# A helical minibinder against a Streptomyces DNRLRE domain-containing protein

The starting design is a 66-residue minibinder that lays two helices across the loops and neighbouring strands of its target, a DNRLRE domain-containing protein from Streptomyces.

Starting binder: SEKEKRAKELIDEFNRKFKELAKEYEREMKEAGGKRDKKRIFKKFQDQVDEAFDKHIERLRKNDQQ

Target, possibly one domain of the full protein: MTTPPPIVRPGQRLSASIMNQAFLIGRLVFSAYRDAEQQISSNTVGQSADALQWDNVSVDLLGGWSAAQPGRYRPTVSGWYKVTGTVSLQSASGGSPLLRGASWRLNGALPPAATTRPWVGGGGTTYLAFAAPDLPLACNGVGDYLELCPFQNSGSAVPTATGSTRPSIAIYYAGPA

The two are predicted to dock like this:
Amino acid sequence: MTTPPPIVRPGQRLSASIMNQAFLIGRLVFSAYRDAEQQISSNTVGQSADALQWDNVSVDLLGGWSAAQPGRYRPTVSGWYKVTGTVSLQSASGGSPLLRGASWRLNGALPPAATTRPWVGGGGTTYLAFAAPDLPLACNGVGDYLELCPFQNSGSAVPTATGSTRPSIAIYYAGPA
Amino acid sequence: SEKEKRAKELIDEFNRKFKELAKEYEREMKEAGGKRDKKRIFKKFQDQVDEAFDKHIERLRKNDQQ
Repeated sequence: MTTPPPIVRPGQRLSASIMNQAFLIGRLVFSAYRDAEQQISSNTVGQSADALQWDNVSVDLLGGWSAAQPGRYRPTVSGWYKVTGTVSLQSASGGSPLLRGASWRLNGALPPAATTRPWVGGGGTTYLAFAAPDLPLACNGVGDYLELCPFQNSGSAVPTATGSTRPSIAIYYAGPA
Repeated sequence: SEKEKRAKELIDEFNRKFKELAKEYEREMKEAGGKRDKKRIFKKFQDQVDEAFDKHIERLRKNDQQ
């Protein structure tokens, strides 16, 4: 299955950037997961301080990930990125209702529609995995970076899940902005 | 910073609201007569939390833009 490239007009000069964008449409450009436990602070929105720190990178076609800043994805081609992920946290104790969710952050800021509706559950219930918001986000291909930031409000830090339910991220290039 | 201080204030405000909603929910669930009544009470709690959370996120987003 192919996605047509951006409109190239008759007489238009083809640059490396136009060709790179055309070949990337619909491609999985970044895929990673977090295998080790990560403590997620108690909060009511995803914060950059709690951005998932990817420790296993399966795909990085654009070289947008670095171990020096393992929670940031900085794509090197300008355009729209379809972001997806799974966030999973271990259970927290208590009998009261709790919130759990995730926010995407672009350059440390909250984009519109980038925070999940809060997951309201009973205390003591184990929640293995939930979807991050699935939306397009535009990046300039130079310094813009993306983070996936879980949140939970138990009052104490809660570790991410491990094993088959470990957190993951997948990002696709959707085309020029 | 002033943005960080304001964000903490907004988070504290939402936490107080959430605790209020949770307490009312727990009270109503203790007094509930049956399964249908409990389902209605839970739906009400979800709606109240959703409304409060939407406002909370928008306030945080506006603060980030200051």

On binder helix 1, F14, F18, A22 and Y25 line a patch formed by target T44, P97 and L99. Helix 2 runs from binder F45, beside target P97, past binder F53, against target F151, to binder D64, which forms a salt bridge with target R105.

All structures and effects here come from computational prediction, with nothing measured in a lab. Each mutant is made from, and compared with, the best binder so far, called the parent sequence.

## Nonpolar contacts along both helices

Binder L60, near the end of helix 2, rests on target V45. What does L60→R do to binding?

Result: It is predicted to impair binding. The arginine gives up the valine contact and sits near target R105. Lost nonpolar packing and repulsion between the positive charges probably both contribute, and the parent sequence keeps L60.

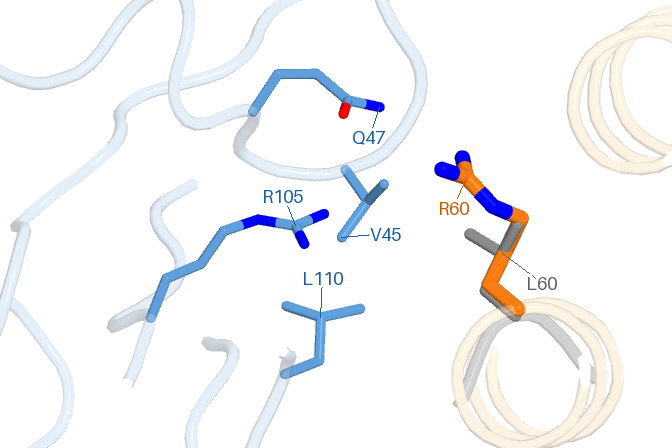
L60→R beside target V45, Q47, R105 and L110, with the old side chain in gray, the new one in orange and target residues in blue. Throughout, dashed lines are the polar contacts of just the one model drawn; a bond that most other predictions lack is treated as absent in the text.

Binder F53, midway along helix 2, lies against target T115, P118 and F151. What's the verdict on F53→L?

Result: Unfavourable, with weaker predicted binding. Leucine only grazes target T44, and the salt bridge from binder D64 to target R105 disappears. A smaller, branched side chain seems unable to span the surface that the flat ring covers.

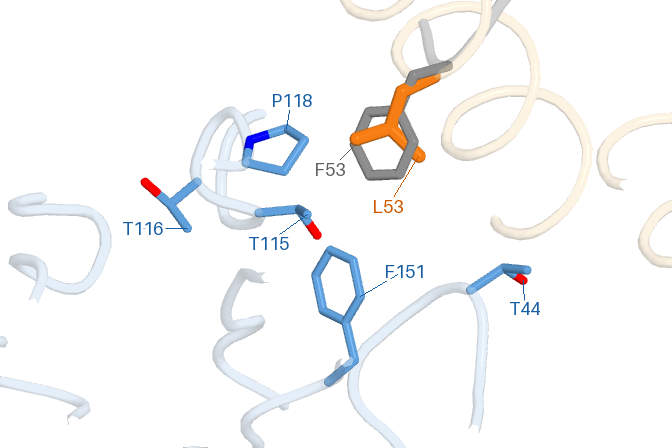
F53→L among target T44, T115, P118 and F151.

Binder F14, on helix 1, sits against target T44 and L99. What's the likely effect of F14→K?

Result: A large loss in binding is predicted. The mutant cannot be placed reliably on the target, so its contacts are unknown. A flexible, charged lysine is plausibly a poor substitute for a ring that covers a leucine.

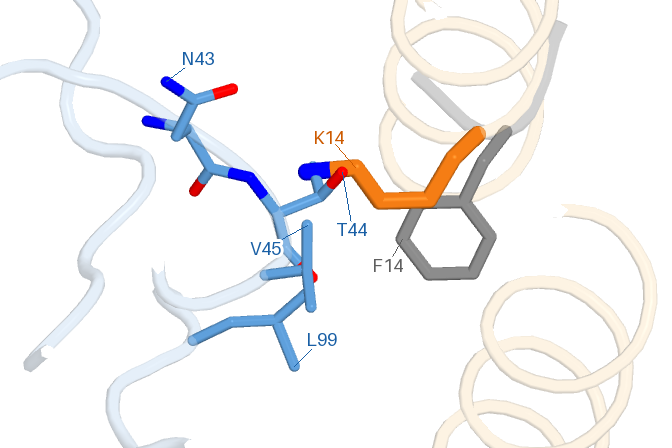
F14→K, laid onto the parent sequence's pose, near target N43, T44, V45 and L99.

Binder F53 meets target T115, P118 and F151, while binder R61 lies along target L110 and P112. How does F53→M + R61→F affect binding?

Result: It weakens predicted binding. No dependable bound arrangement emerges, so contacts cannot explain the loss, and neither mutation can be blamed alone.

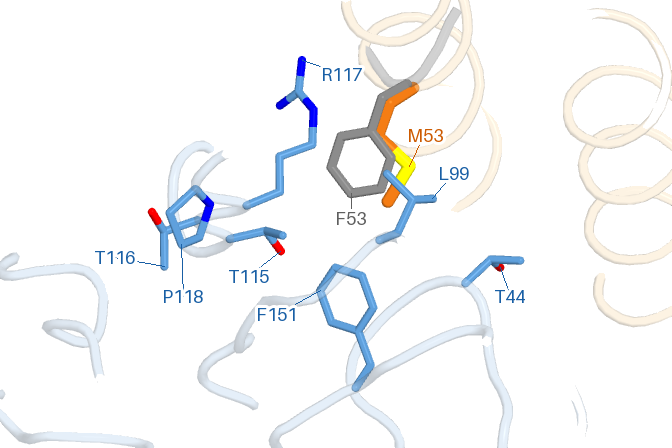
F53→M with target T44, L99, T115, R117 and F151.

Binder F14 still covers target T44 and L99. What's the verdict on F14→N?

Result: Strongly unfavourable, with much weaker binding expected. The mutant's placement is uncertain. Asparagine is small, polar and neutral, which suggests that losing the large nonpolar ring is costly even when no charge is introduced.

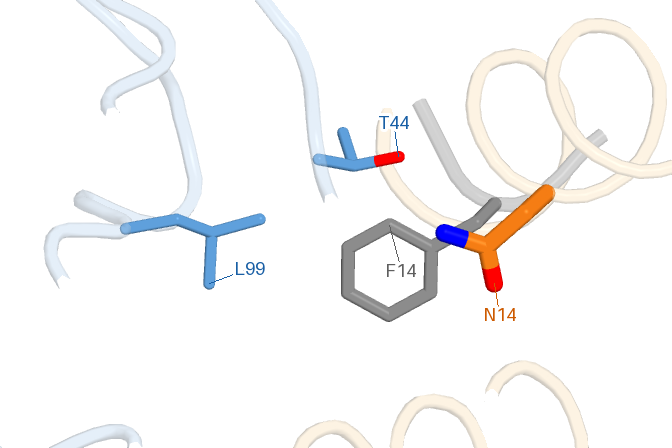
F14→N next to target T44 and L99.

## Around the target's P97 loop

Binder F45, on helix 2, touches target P97 and V120. What's the likely effect of F45→A?

Result: A loss in binding is expected. Alanine just brushes target W119. Binder F42 picks up a contact with that tryptophan, but binder Y25 leaves target P97 and binder E26 loses its hydrogen bond to target S96. The bulky ring may help seat both helices against this loop.

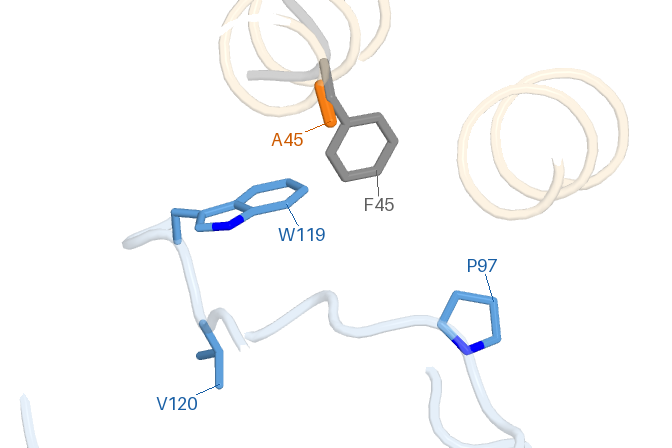
F45→A beside target P97, W119 and V120.

Binder F18, on helix 1, leans on target P97 and L99. What does F18→Y do to binding?

Result: It greatly enhances predicted binding. Tyrosine keeps the contact with target L99 and forms a hydrogen bond to the backbone of target P97. Proline has no backbone NH, but its carbonyl can accept a bond from a hydroxyl, so the gain probably comes from adding this bond while retaining the ring. Y18 joins the parent sequence.

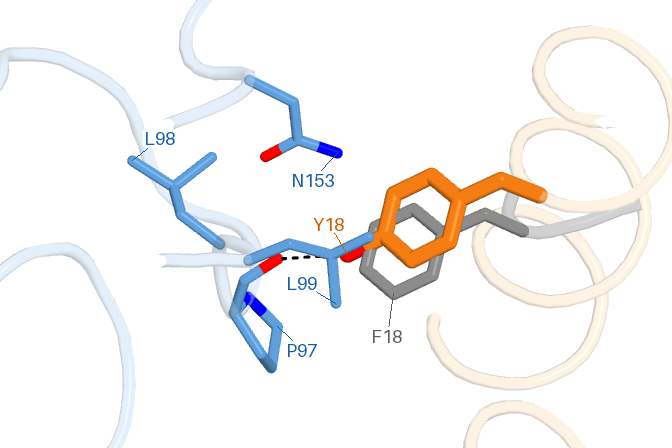
F18→Y with target P97, L98, L99 and N153.

## The length of helix 2 and the adjoining face of helix 1

Binder F53 now contacts target T115, R117 and F151. Binder D64 pairs with target R105, touches target A109 and hydrogen-bonds to the backbone of target L110. What's the verdict on F53→L + D64→K?

Result: Strongly unfavourable, with far weaker computed binding. There is no trustworthy structure to inspect. F53→L already scores poorly alone, and a lysine facing target R105 would turn attraction into repulsion, but the share of each mutation is unresolved.

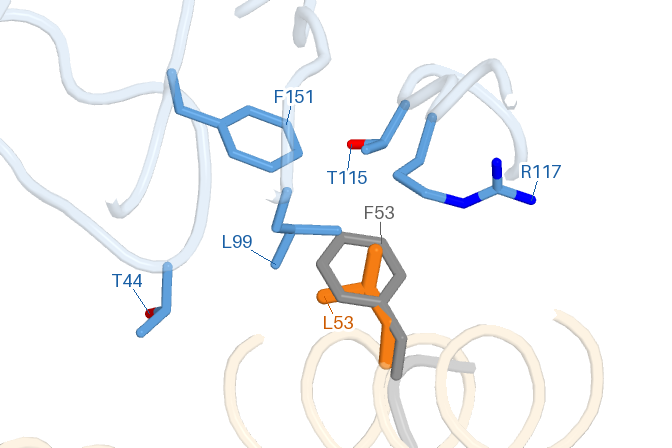
F53→L amid target T44, L99, T115, R117 and F151.

Binder Y18 bonds to the backbone of target P97 and touches target L99, while binder F53 lies against target T115, R117 and F151. What's the likely effect of Y18→H + F53→D?

Result: A steep drop in binding is predicted, and the binder's position is unclear. Histidine may fall short of the backbone that tyrosine reaches, while aspartate puts a charge where a ring used to pack. Either or both could be responsible.

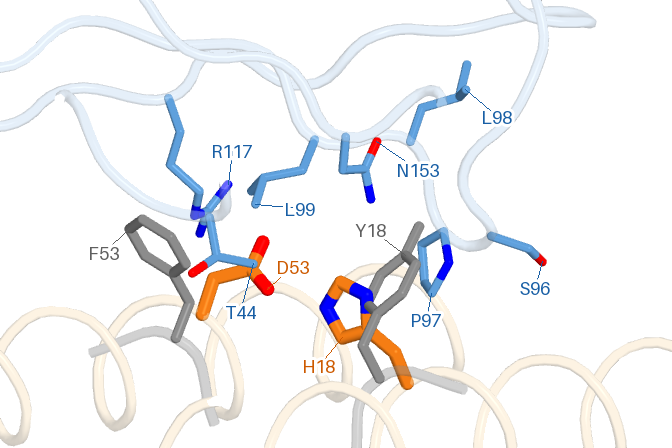
Y18→H + F53→D near target T44, P97, L99, R117 and N153.

Binder Q46 rests on target W119, and binder H56 hydrogen-bonds to target T44. How does Q46→E + H56→F change binding?

Result: It impairs modelled binding. Binder E46 still touches target W119, and binder F56 trades the hydrogen bond for packing against target T44 and V45. Binder I11 and L60 gain contacts with target V45 and L110, respectively, while binder I57 loses target T115. The added packing apparently fails to offset the lost bond or the new negative charge, whose effects cannot be separated here.

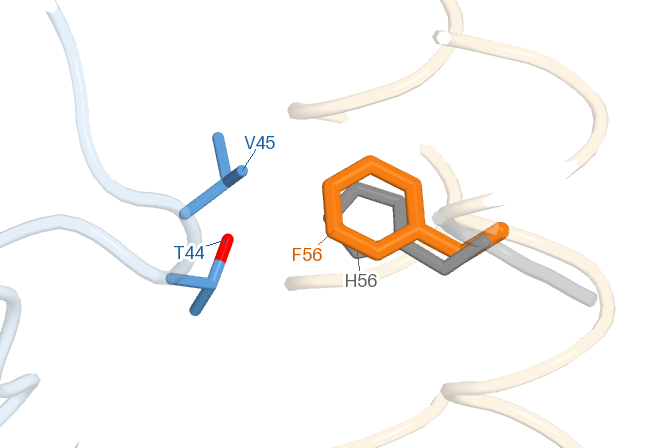
H56→F beside target T44 and V45.

Binder F14 contacts target T44 and L99, and binder Y18 touches that same leucine while bonding to the backbone of target P97. What's the verdict on F14→Y + Y18→S?

Result: Very unfavourable, as predicted binding falls sharply. Binder Y14 touches target T44, and binder S18 touches target P97 without the hydrogen bond. Neither reaches target L99. Binder V49 and F53 pick up target P97 and L99, respectively, while binder Y25 loses target P97 and binder D64 loses target A109. Serine is probably too short to place its hydroxyl as tyrosine does, though Y14 may add its own cost.

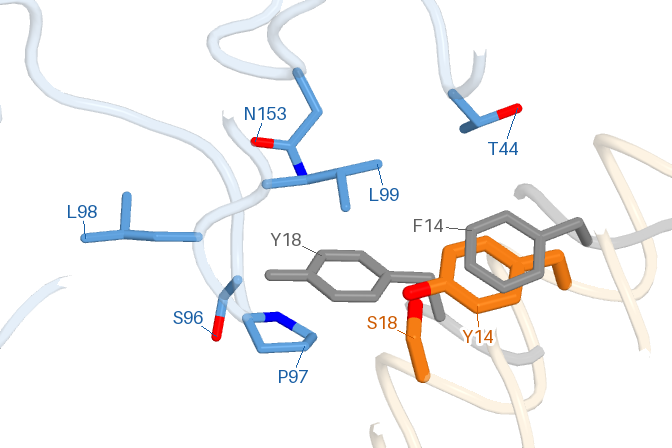
F14→Y + Y18→S with target T44, P97, L99 and N153.

Binder R61 runs alongside target L110, P111 and P112. What's the likely effect of R61→E?

Result: A gain in binding is expected. Glutamate keeps those contacts and adds a hydrogen bond to the backbone of target A113, while binder H56 gains one to the backbone of target T44. A carboxylate can accept a bond from a backbone NH, which arginine's side chain cannot, and this may explain the better fit. E61 is carried forward with Y18.

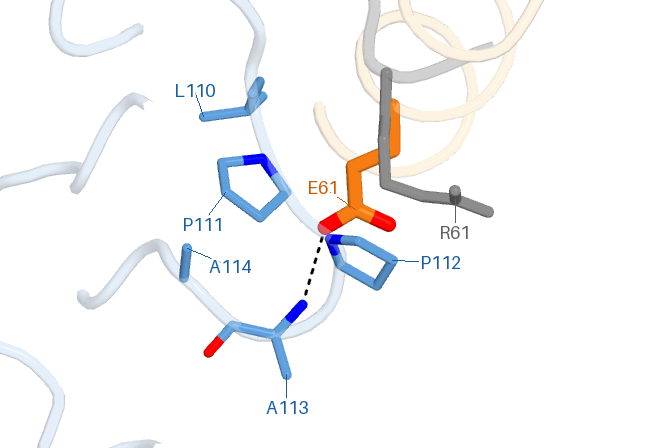
R61→E along target L110, P111, P112, A113 and A114.

## The surface around target T44, L99 and R117

Binder Y18 retains its bond to the backbone of target P97 and its contact with target L99. What does Y18→I do to binding?

Result: It reduces predicted binding. Isoleucine touches target P97 but has no hydroxyl to bond with it. Binder A22 and V49 gain contacts with target S96 and P97, respectively, yet binder Y25 and F42 leave that proline and binder F45 leaves target W119. Nonpolar bulk alone seems insufficient to hold the loop as tyrosine does.

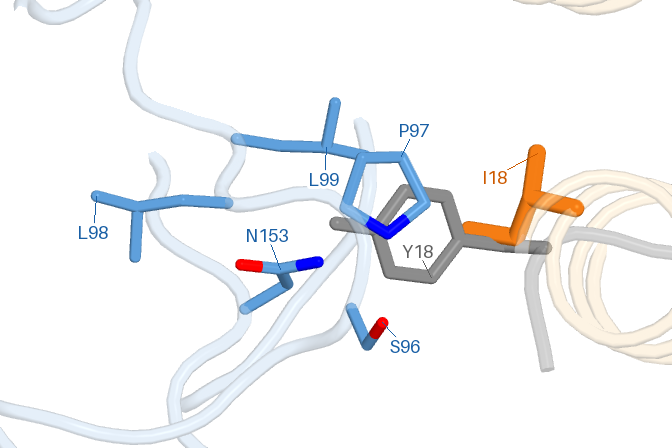
Y18→I beside target S96, P97, L99 and N153.

Binder V49 sits on target W119, while binder Y18 engages target L99 and the backbone of target P97. What's the verdict on Y18→M + V49→D?

Result: Strongly unfavourable, with much weaker modelled binding. Binder M18 touches target P97 without a hydrogen bond. Binder D49 keeps target W119 and adds a salt bridge and a backbone hydrogen bond to target R117, and binder F53 gains target L99. However, binder Y25 and F42 lose target P97, and binder H56 loses its bond to the backbone of target T44. The new salt bridge may be outweighed by losing tyrosine, by the cost of stripping water from aspartate, or by both.

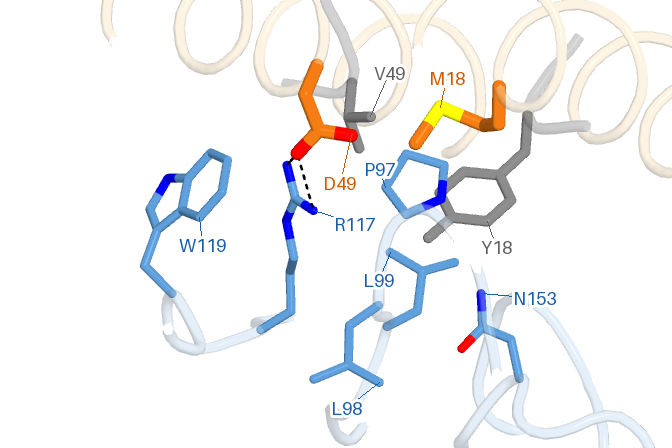
Y18→M + V49→D with target P97, L99, R117 and W119.

Binder F14 remains against target T44 and L99. What's the likely effect of F14→H?

Result: A large loss in binding is expected. Histidine keeps target T44 but loses target L99, and binder H56 exchanges its bond to the backbone of target T44 for simple packing. Together with the lysine and asparagine mutants, this suggests that the position needs phenylalanine's size and nonpolar surface.

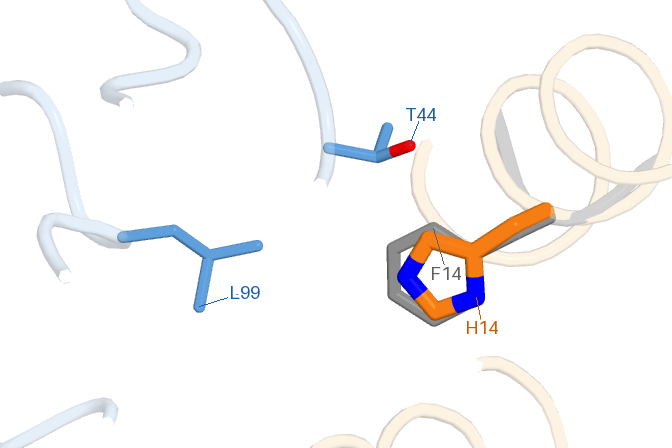
F14→H next to target T44 and L99.

Binder Q46 touches target W119, and binder F53 meets target T115, R117 and F151. What does Q46→K + F53→H do to binding?

Result: It enhances predicted binding. Binder K46 stays on target W119. Binder H53 nestles against target L99, R117 and F151, and hydrogen-bonds to target R117 and the backbone of target T44. Binder Y18 shifts from target L99 to N153, binder F42 gains target W119 and G122, and binder H56 loses its bond to the backbone of target T44.

Histidine plausibly suits this partly polar site because it is a flat ring that can both donate and accept hydrogen bonds. Lysine may also interact well with the tryptophan ring, so the gain belongs to the pair. Both mutations enter the parent sequence.

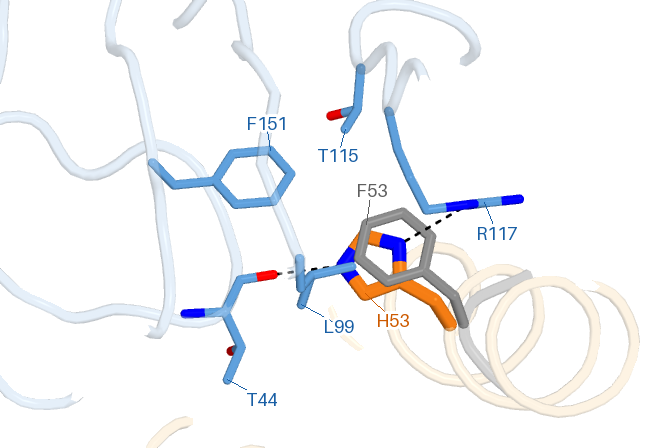
F53→H among target T44, L99, T115, R117 and F151.

Binder Y18 now touches target N153 while still bonding to the backbone of target P97. What's the verdict on Y18→H?

Result: Unfavourable, with weaker binding predicted. Histidine makes only glancing contact with target P97, L99 and N153. Although it can donate a hydrogen bond, it appears too short to reach the backbone from here.

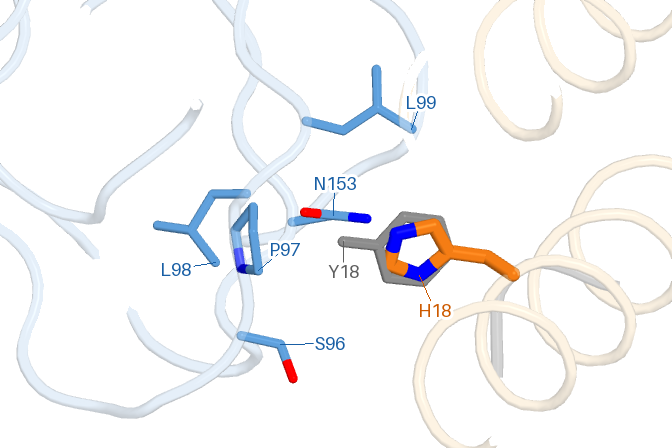
Y18→H near target S96, P97, L99 and N153.

Binder H53 lies against target L99, R117 and F151, with hydrogen bonds to target R117 and the backbone of target T44. What's the likely effect of H53→M?

Result: A large loss in binding is predicted. Methionine keeps the same packing partners but makes neither hydrogen bond. Binder Y18 regains target L99, while binder F42 loses target G123 and binder E61 loses target P111. Since binder K46 is unchanged, histidine itself matters in this sequence, probably through its ring shape and polar bonds. The parent sequence keeps H53.

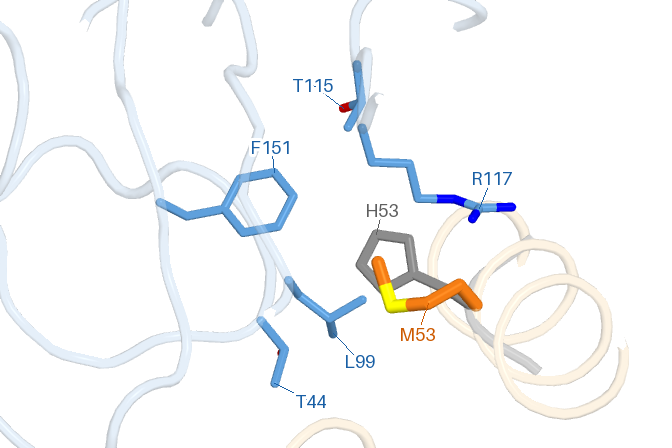
H53→M with target T44, L99, T115, R117 and F151.

## The whole interface

The best design carries F18→Y + Q46→K + F53→H + R61→E. It is predicted to bind far better than the starting design, and its interface is modelled with confidence.

Final binder: SEKEKRAKELIDEFNRKYKELAKEYEREMKEAGGKRDKKRIFKKFKDQVDEAHDKHIERLEKNDQQ

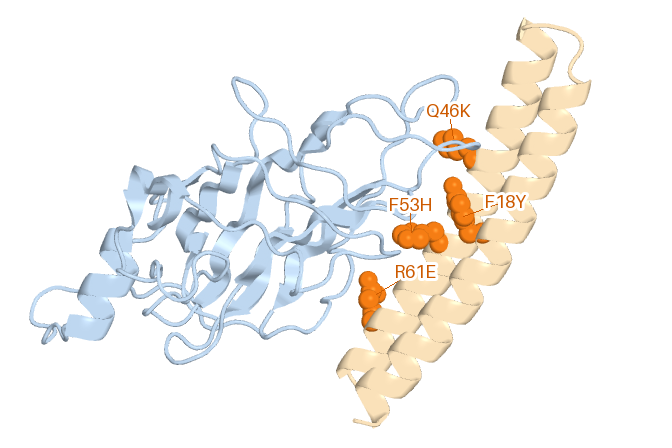
The whole final complex, with the target in pale blue, the binder in pale orange and the side chains that differ from the start as orange spheres.

Against this target, the predictions favour side chains that pack against its loops while hydrogen-bonding to their backbone. That means tyrosine at binder position 18 for target P97, histidine at 53 for target T44 and the nearby R117 side chain, and glutamate at 61 for target A113. Lysine at 46 fits beside target W119, although its own contribution is untested.

They also favour keeping nonpolar support: binder F14 against target T44 and L99, binder F45 against target P97 and W119, and binder L60 against target V45. In the final model, binder D50 and D54 pair with target R117, binder D64 pairs with target R105, and binder H56 bonds to target T44, though no single mutation tests these contacts.

The predictions argue against polar replacements at binder position 14, shorter side chains at 18, alanine at 45, leucine or methionine at 53, and a positive charge close to target R105. Extra contacts do not guarantee better predicted binding, especially when an existing hydrogen bond is lost along the way.